The target was subunit F of the V-type ATP synthase from a Candidatus Lokiarchaeota archaeon, and the binder was a nanobody of 113 residues. All structures and outcomes here were computed, and none was tested by experiment.

Target sequence: MFRKQKIHLLTDDDEILILMNLLGIEGTLLETSNTFLDKFNELTEDSWISILIISMNLPNDIIEEIIDFKLNNTKPFIFVMPDLFEEIDEKSIILKKVYKQANKLLP

Starting design: QVQLQESGGGLVQAGGSLRLSCAASGNTSNIKVMGWYRQAPGKEREFVAAITRGGVTVYADSVKGRFTISRDNAKNTVYLQMNSLKPEDTAVYYCASLGTGYWGQGTQVTVSS

Modelled complex:
């Protein structure tokens, strides 16, 4: 099995999921935040994931958990994307920019 | 808890067409994004096309204009119409429910020159 250090997406947006998959970034689709922490913990424990991109709305108690993780861990790098765009063309533009920046951070 | 079954693969001459189908069964309420991936021998699996429940479609550049994805939400079935096939399209085609980890077993498509 040939596995490389990779970027993984965690999102509630099916269009972002598809566009990231087009760029070769696999993702997990969560409809609600109810199972977020279980999946987040699973993904952050995966040694092959170097960058975890989060694109979903989260309640404050979950945001605090993410902040606590970032303060206590150097890997994976956690990138939280702003939810600023509605149209698929706008999403595609921003995702290509995020992809470029994320690849600069890969070891 | 979800089963995906592909059909419609086979052998076809270059320039020909095939239509793949993928029927989803089981607990399909969580299926929002259906798509197709393919894997040629010795290569990594690659994204081909996907469609949301609302009908938004995205295609890889290598198939844009030649392949068309569609879905029938009442039948929980997604289709891939493949036109103007090239030998480079030869691969095992996998149906997937994107973001959920559910995959079909694959269907072979072979395009002869």
């Amino acid at each position: 099995m040939f596995r490389k250090q990779k970027i993984h997406l965690l999102t509630d947006d099916d269009e972002i999921l598809i566009l990231m998959n087009l760029l070769g970034i696999e993702g997990t689709l969560l409809e609600t935040s109810n199972t977020f922490l279980d999946k987040f913990n699973e993904l952050t424990e995966d040694s092959w994931i170097s960058i975890l991109i989060i694109s979903m709305n989260l309640p404050n108690d979950i945001i605090e958990e993410i902040i606590d993780f970032k303060l206590n861990n150097t890997k994976p790098f956690i990138f939280v994307m702003p939810d600023l765009f509605e149209e698929i063309d706008e999403k595609s533009i921003i995702l290509k920019k995020v992809y470029k920046q994320a690849n600069k951070l890969l070891p | 808890q979800v089963q995906l079954q592909e059909s419609g693969g086979g052998l076809v001459q270059a320039g020909g067409s095939l239509r793949l189908s993928c029927a989803a069964s089981g607990n399909t309420s969580n299926i929002k994004v259906m798509g197709w991936y393919r894997q040629a021998p010795g290569k990594e699996r690659e994204f081909v096309a996907a469609i949301t429940r609302g009908g938004v479609t995205v295609y890889a550049d290598s198939v844009k204009g030649r392949f068309t994805i569609s879905r029938d939400n009442a039948k929980n079935t997604v289709y891939l119409q493949m036109n103007s096939l090239k030998p480079e399209d030869t691969a095992v085609y996998y149906c997937a429910s994107l973001g959920t980890g559910y995959w079909g077993q694959g269907t072979q498509v072979t395009v002869s020159s």

Numbering runs sequentially along each chain and follows no antibody scheme. The starting design sat across a target helix and a neighbouring strand. Binder V33, F47, A50, V58 and L98 covered the helix face formed by L17, I18, N21 and L22, while binder T52 and V56 met target D14 and E15. Framework Y37 hydrogen-bonded to target N21. Along the strand, binder G99 made a backbone hydrogen bond with target L29, and binder K32 formed a salt bridge with target E31 just beyond. This was the first working design.

## A50V/G99V

The first mutant enlarged two small residues: A50 in CDR2, which rested on target I18, and G99 in CDR3, bonded to target L29. It was a far poorer predicted binder and had no reliable placement on the target. Branched valine may have crowded either site.

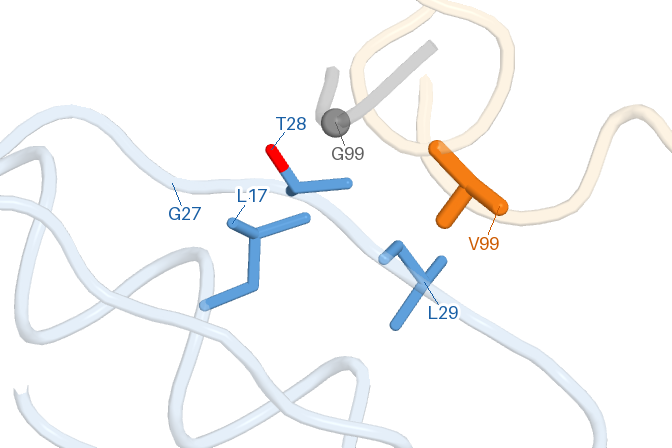
G99V overlaid on the earlier pose near target L17 and G27 to L29, with the old residue gray, the new orange and the target blue. Here and below, any dashes link polar atoms that lie close in one sampled model; only those that persist from model to model count as bonds in the text.

## I31L/K32E

In CDR1, I31 had no steady partner, whereas K32 lay against target L29 and paired with target E31. Mutating both brought a large predicted loss, and no dependable pose emerged. Repulsion between the new glutamate and target E31 is plausible, although I31L may have contributed.

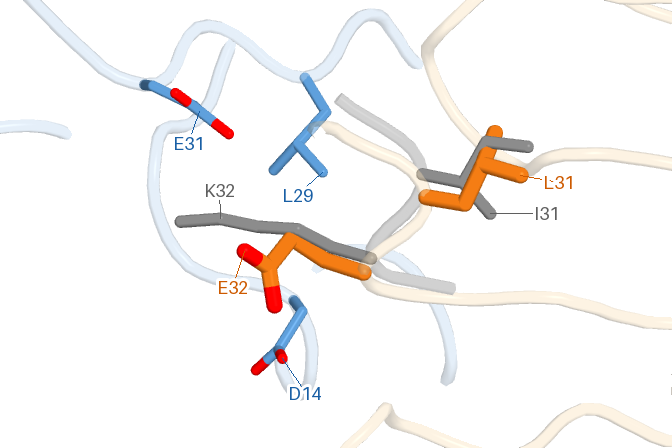
K32E and I31L on the earlier pose, with target D14, L29 and E31.

## V58Q/G99H

V58 in CDR2 touched target I18, L19 and L22, and it became glutamine as G99, beside target L29, became histidine. Predicted binding fell sharply, leaving the pose uncertain. A polar amide may have suited the greasy patch badly, or the histidine ring may have obstructed the strand.

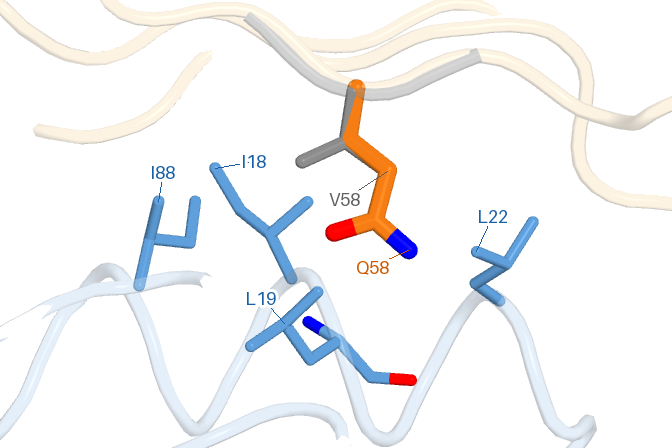
V58Q on the earlier pose, with target I18, L19, L22 and I88.

## Y59I/L98M

Y59 in CDR2 only grazed target L22, while L98 in CDR3 pressed against target L17 and N21. This mutant was a better predicted binder and became the working design.

M98 now lay against target I18 and N21, and I59 remained marginal. In the framework, Y37 added packing against target N21, and E44 and R45 formed salt bridges with target K4 and E26, respectively. Binder T52 loosened from target D14. Flexible methionine may have let the framework settle closer, but neither mutation was tried alone.

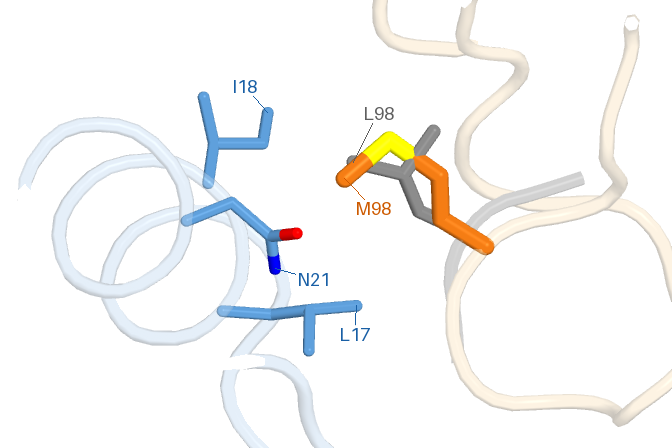
L98M with target L17, I18 and N21.

## T52A/G99D

Binder T52, now just brushing target D14 and I18, was shortened to alanine, and aspartate replaced the glycine bonded to target L29. The result was a large predicted loss, with no trustworthy pose. Since T52 contributed little contact, a charge forced against the strand seems the likelier cause.

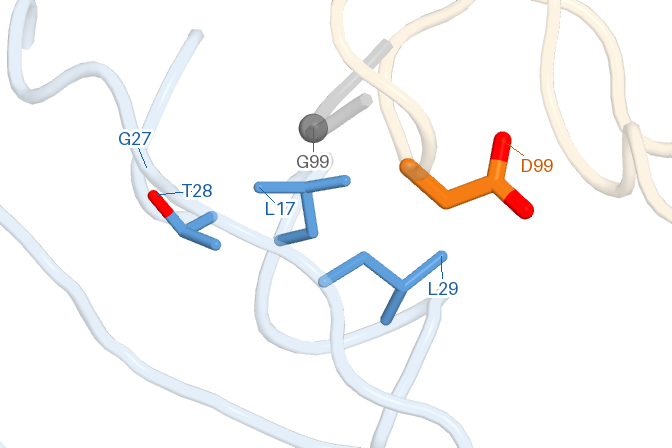
G99D on the earlier pose, with target L17, G27, T28 and L29.

## I59Y/G99Y

Tyrosine returned to binder position 59, on the fringe of target L22, and also replaced G99 opposite target L29. The mutant was a much poorer predicted binder and could not be placed reliably. The starting design had accommodated Y59, so suspicion falls on the ring at 99.

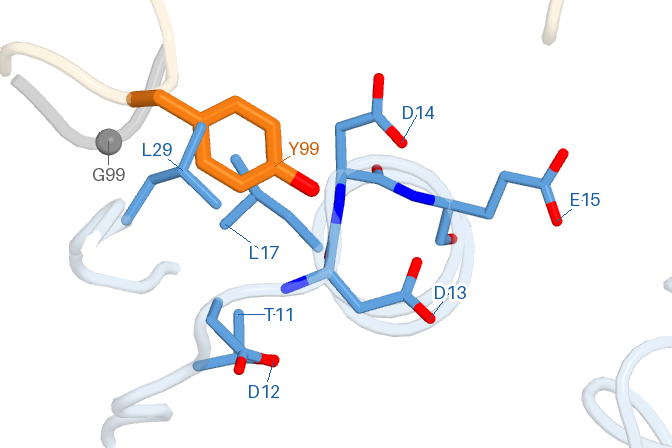
G99Y on the earlier pose, with target T11 to E15, L17 and L29.

## V33P/V58I

Two binder valines changed: V33, against target D14 and I18, and V58, against target I18 and L22. A large predicted loss followed, and the binding geometry was uncertain. Proline restricts the backbone and lacks an amide hydrogen, so it may have distorted CDR1, though isoleucine could share the blame.

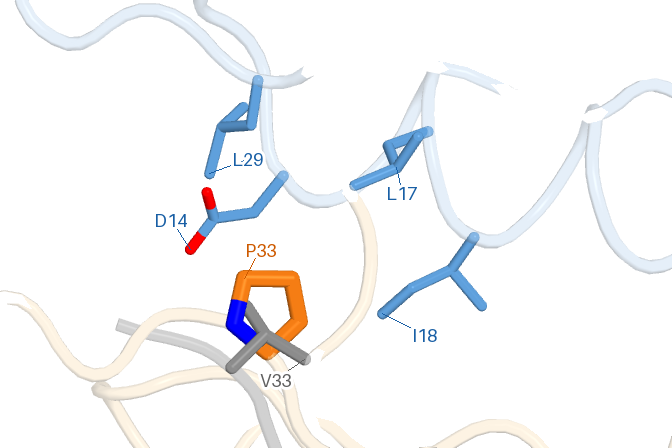
V33P with target D14, L17, I18 and L29.

## M98F/G99K

These neighbouring CDR3 mutations replaced M98, on target I18 and N21, and G99, on the backbone of target L29. The pair made a far poorer predicted binder with no settled pose. A rigid ring next to a long, charged side chain may have been too much for the space between helix and strand.

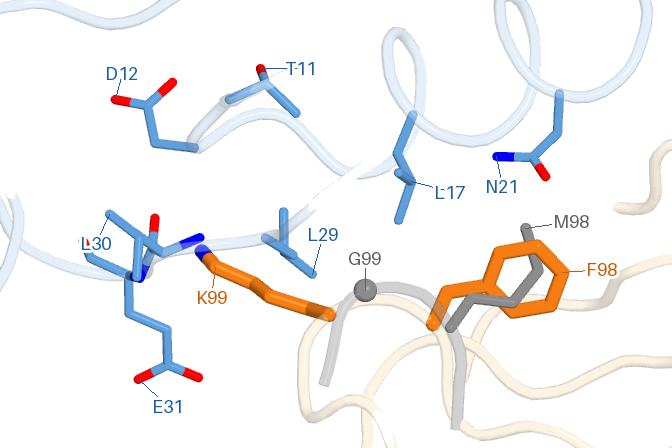
M98F and G99K on the earlier pose, with target residues including L17, N21, L29 and E31.

## V58Y/I59M

In CDR2, V58 rested on target I18 and L22, and I59 skimmed target L22. Replacing them produced a large predicted gain, and this mutant became the working design, with M98 retained.

Y58 lay against target I18 without valine's packing on L22, and M59 stayed peripheral. The contacts alone do not explain the gain. Tyrosine may cover I18 well while leaving its hydroxyl in water, but its effect was not separated from that of M59.

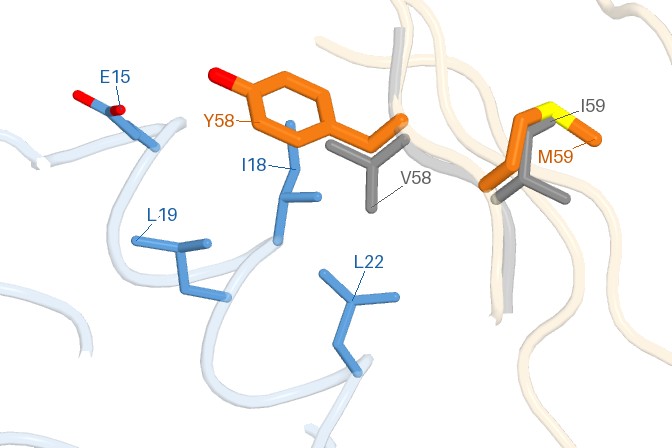
V58Y and I59M with target E15, I18, L19 and L22.

## V33I/Y58W

Binder V33 touched target D14 and I18, and binder Y58 also touched I18. Enlarging both gave a much poorer predicted binder. I33 and W58 kept the same partners, so the contacts offer no clear reason; perhaps the fit around I18 left little room for extra bulk.

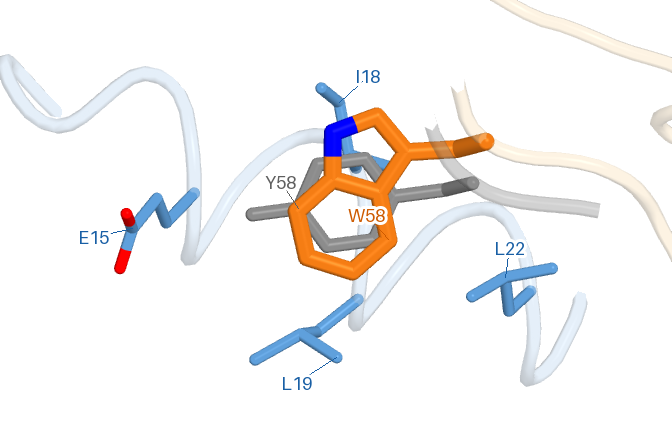
Y58W with target E15, I18, L19 and L22.

## Y58V/G99S

Binder Y58, on target I18, reverted to valine, and G99, at target L29, became serine. The predicted loss was large, and no convincing pose remained. Earlier working designs had docked with V58, which suggests that even serine disturbed the strand pairing, on top of any cost of losing tyrosine.

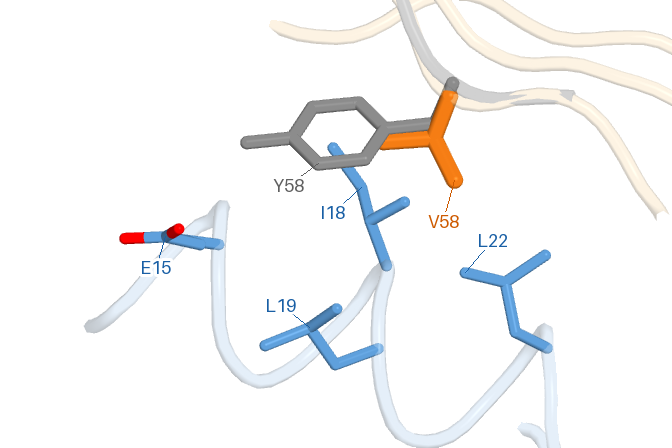
Y58V on the earlier pose, with target E15, I18, L19 and L22.

## Y58K/T100Y

Lysine replaced the tyrosine covering target I18, and tyrosine replaced CDR3 residue T100, which had no consistent target contact. Predicted binding dropped steeply, with the placement unresolved. A charge beside the hydrophobic helix face may have been costly, or Y100 may have reshaped CDR3.

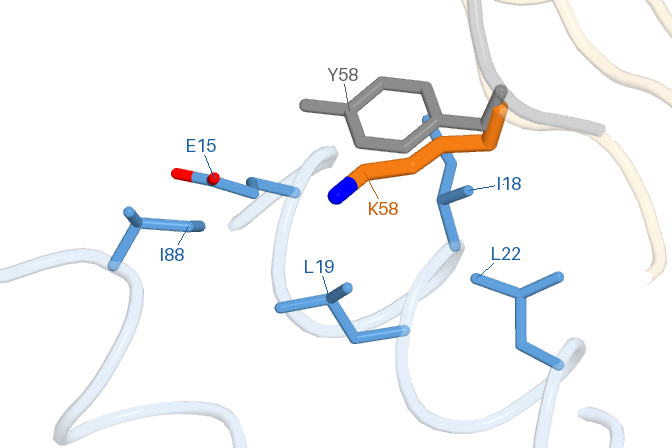
Y58K on the earlier pose, with target E15, I18, L19, L22 and I88.

## V33T/Y58F

This mutant introduced a hydroxyl at binder V33, next to target D14 and I18, and removed one from binder Y58, also on I18. It was a far poorer predicted binder.

T33 hydrogen-bonded to target D14 and still touched I18, while F58 reached target I18 and I88. Binder M98 added contact with target L17, and binder K32 traded packing on target L29 for a salt bridge with E31. These contacts do not account for the loss. Position 33 may prefer a nonpolar group, or the tyrosine hydroxyl may matter.

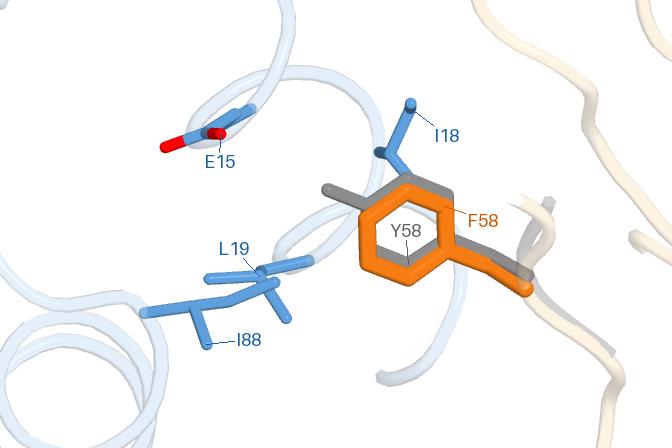
Y58F with target E15, I18, L19 and I88.

## N30R/Y58I

N30 in CDR1, which scarcely reached target E31, changed together with Y58, on target I18. The outcome was a large predicted loss. R30 gained no firm hold on target E31, and I58 still met I18. However, binder Y37 lost its packing on target N21, and binder E44 its salt bridge with target K4. The smaller, branched residue at 58 may have shifted how the framework sat, though R30 cannot be excluded.

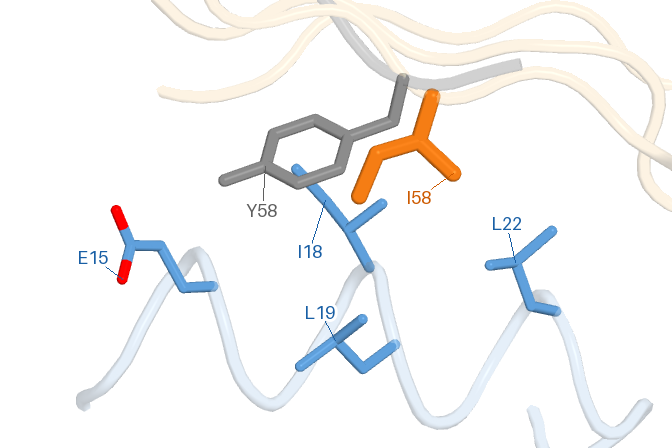
Y58I with target E15, I18, L19 and L22.

## V33I/G99A

Each mutation added just one carbon, at binder V33 beside target D14 and I18, and at G99 beside target L29. Together they made a much poorer predicted binder without a reliable pose. I33 had kept its contacts in V33I/Y58W, so even a methyl group at 99 may have been disruptive.

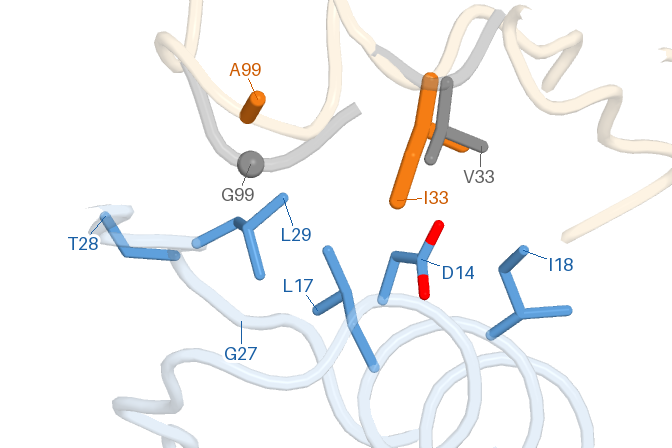
V33I and G99A with target D14, L17, I18 and G27 to L29.

## Y58R/G99R

Arginine replaced both binder Y58, on target I18, and G99, bonded to target L29. A large predicted loss resulted, and the pose was undetermined. Any attraction to nearby acidic target residues probably could not offset losing the ring and crowding the strand.

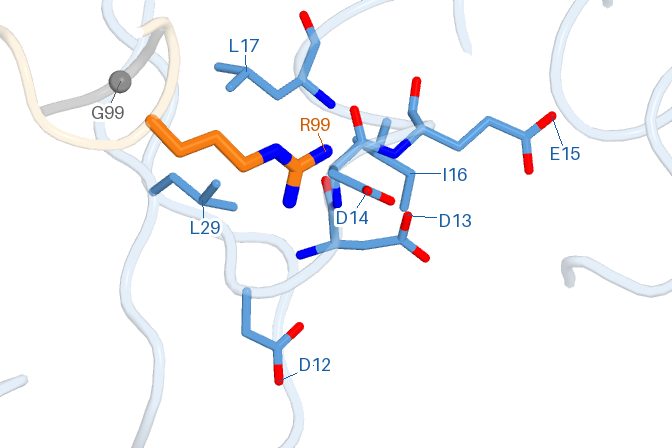
G99R on the earlier pose, with target D12 to L17 and L29.

## What the predictions favor

The best design in the series was the V58Y/I59M mutant, which differed from the start by V58Y/Y59M/L98M. It was a far better predicted binder than the start, with a confidently modelled interface.

Final design: QVQLQESGGGLVQAGGSLRLSCAASGNTSNIKVMGWYRQAPGKEREFVAAITRGGVTYMADSVKGRFTISRDNAKNTVYLQMNSLKPEDTAVYYCASMGTGYWGQGTQVTVSS

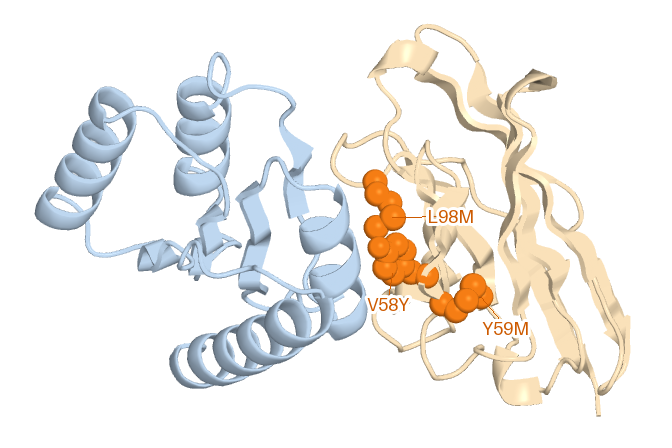
The final complex, with the target pale blue, the binder pale orange and the side chains that differ from the start as orange spheres.

The predictions favor a close, largely nonpolar fit around target I18, supplied by valine at binder position 33, alanine at 50, tyrosine at 58 and methionine at 98, with M59 at the edge. The framework carries part of the interface too: aromatic Y37 and F47 meet target N21, F47 also covers L22, and charged E44 and R45 pair with target K4 and E26. At the strand, the predictions favor lysine at binder 32, against target L29 and E31, and glycine at 99 for the backbone bond to L29.

The clearest thing to avoid is a side chain at binder 99, since every mutant carrying one lost its pose. Mutants that replaced V33 or Y58, even conservatively, or put an acid at 32 were also far poorer predicted binders. Because the mutations all came in pairs, these preferences for individual positions remain inferences.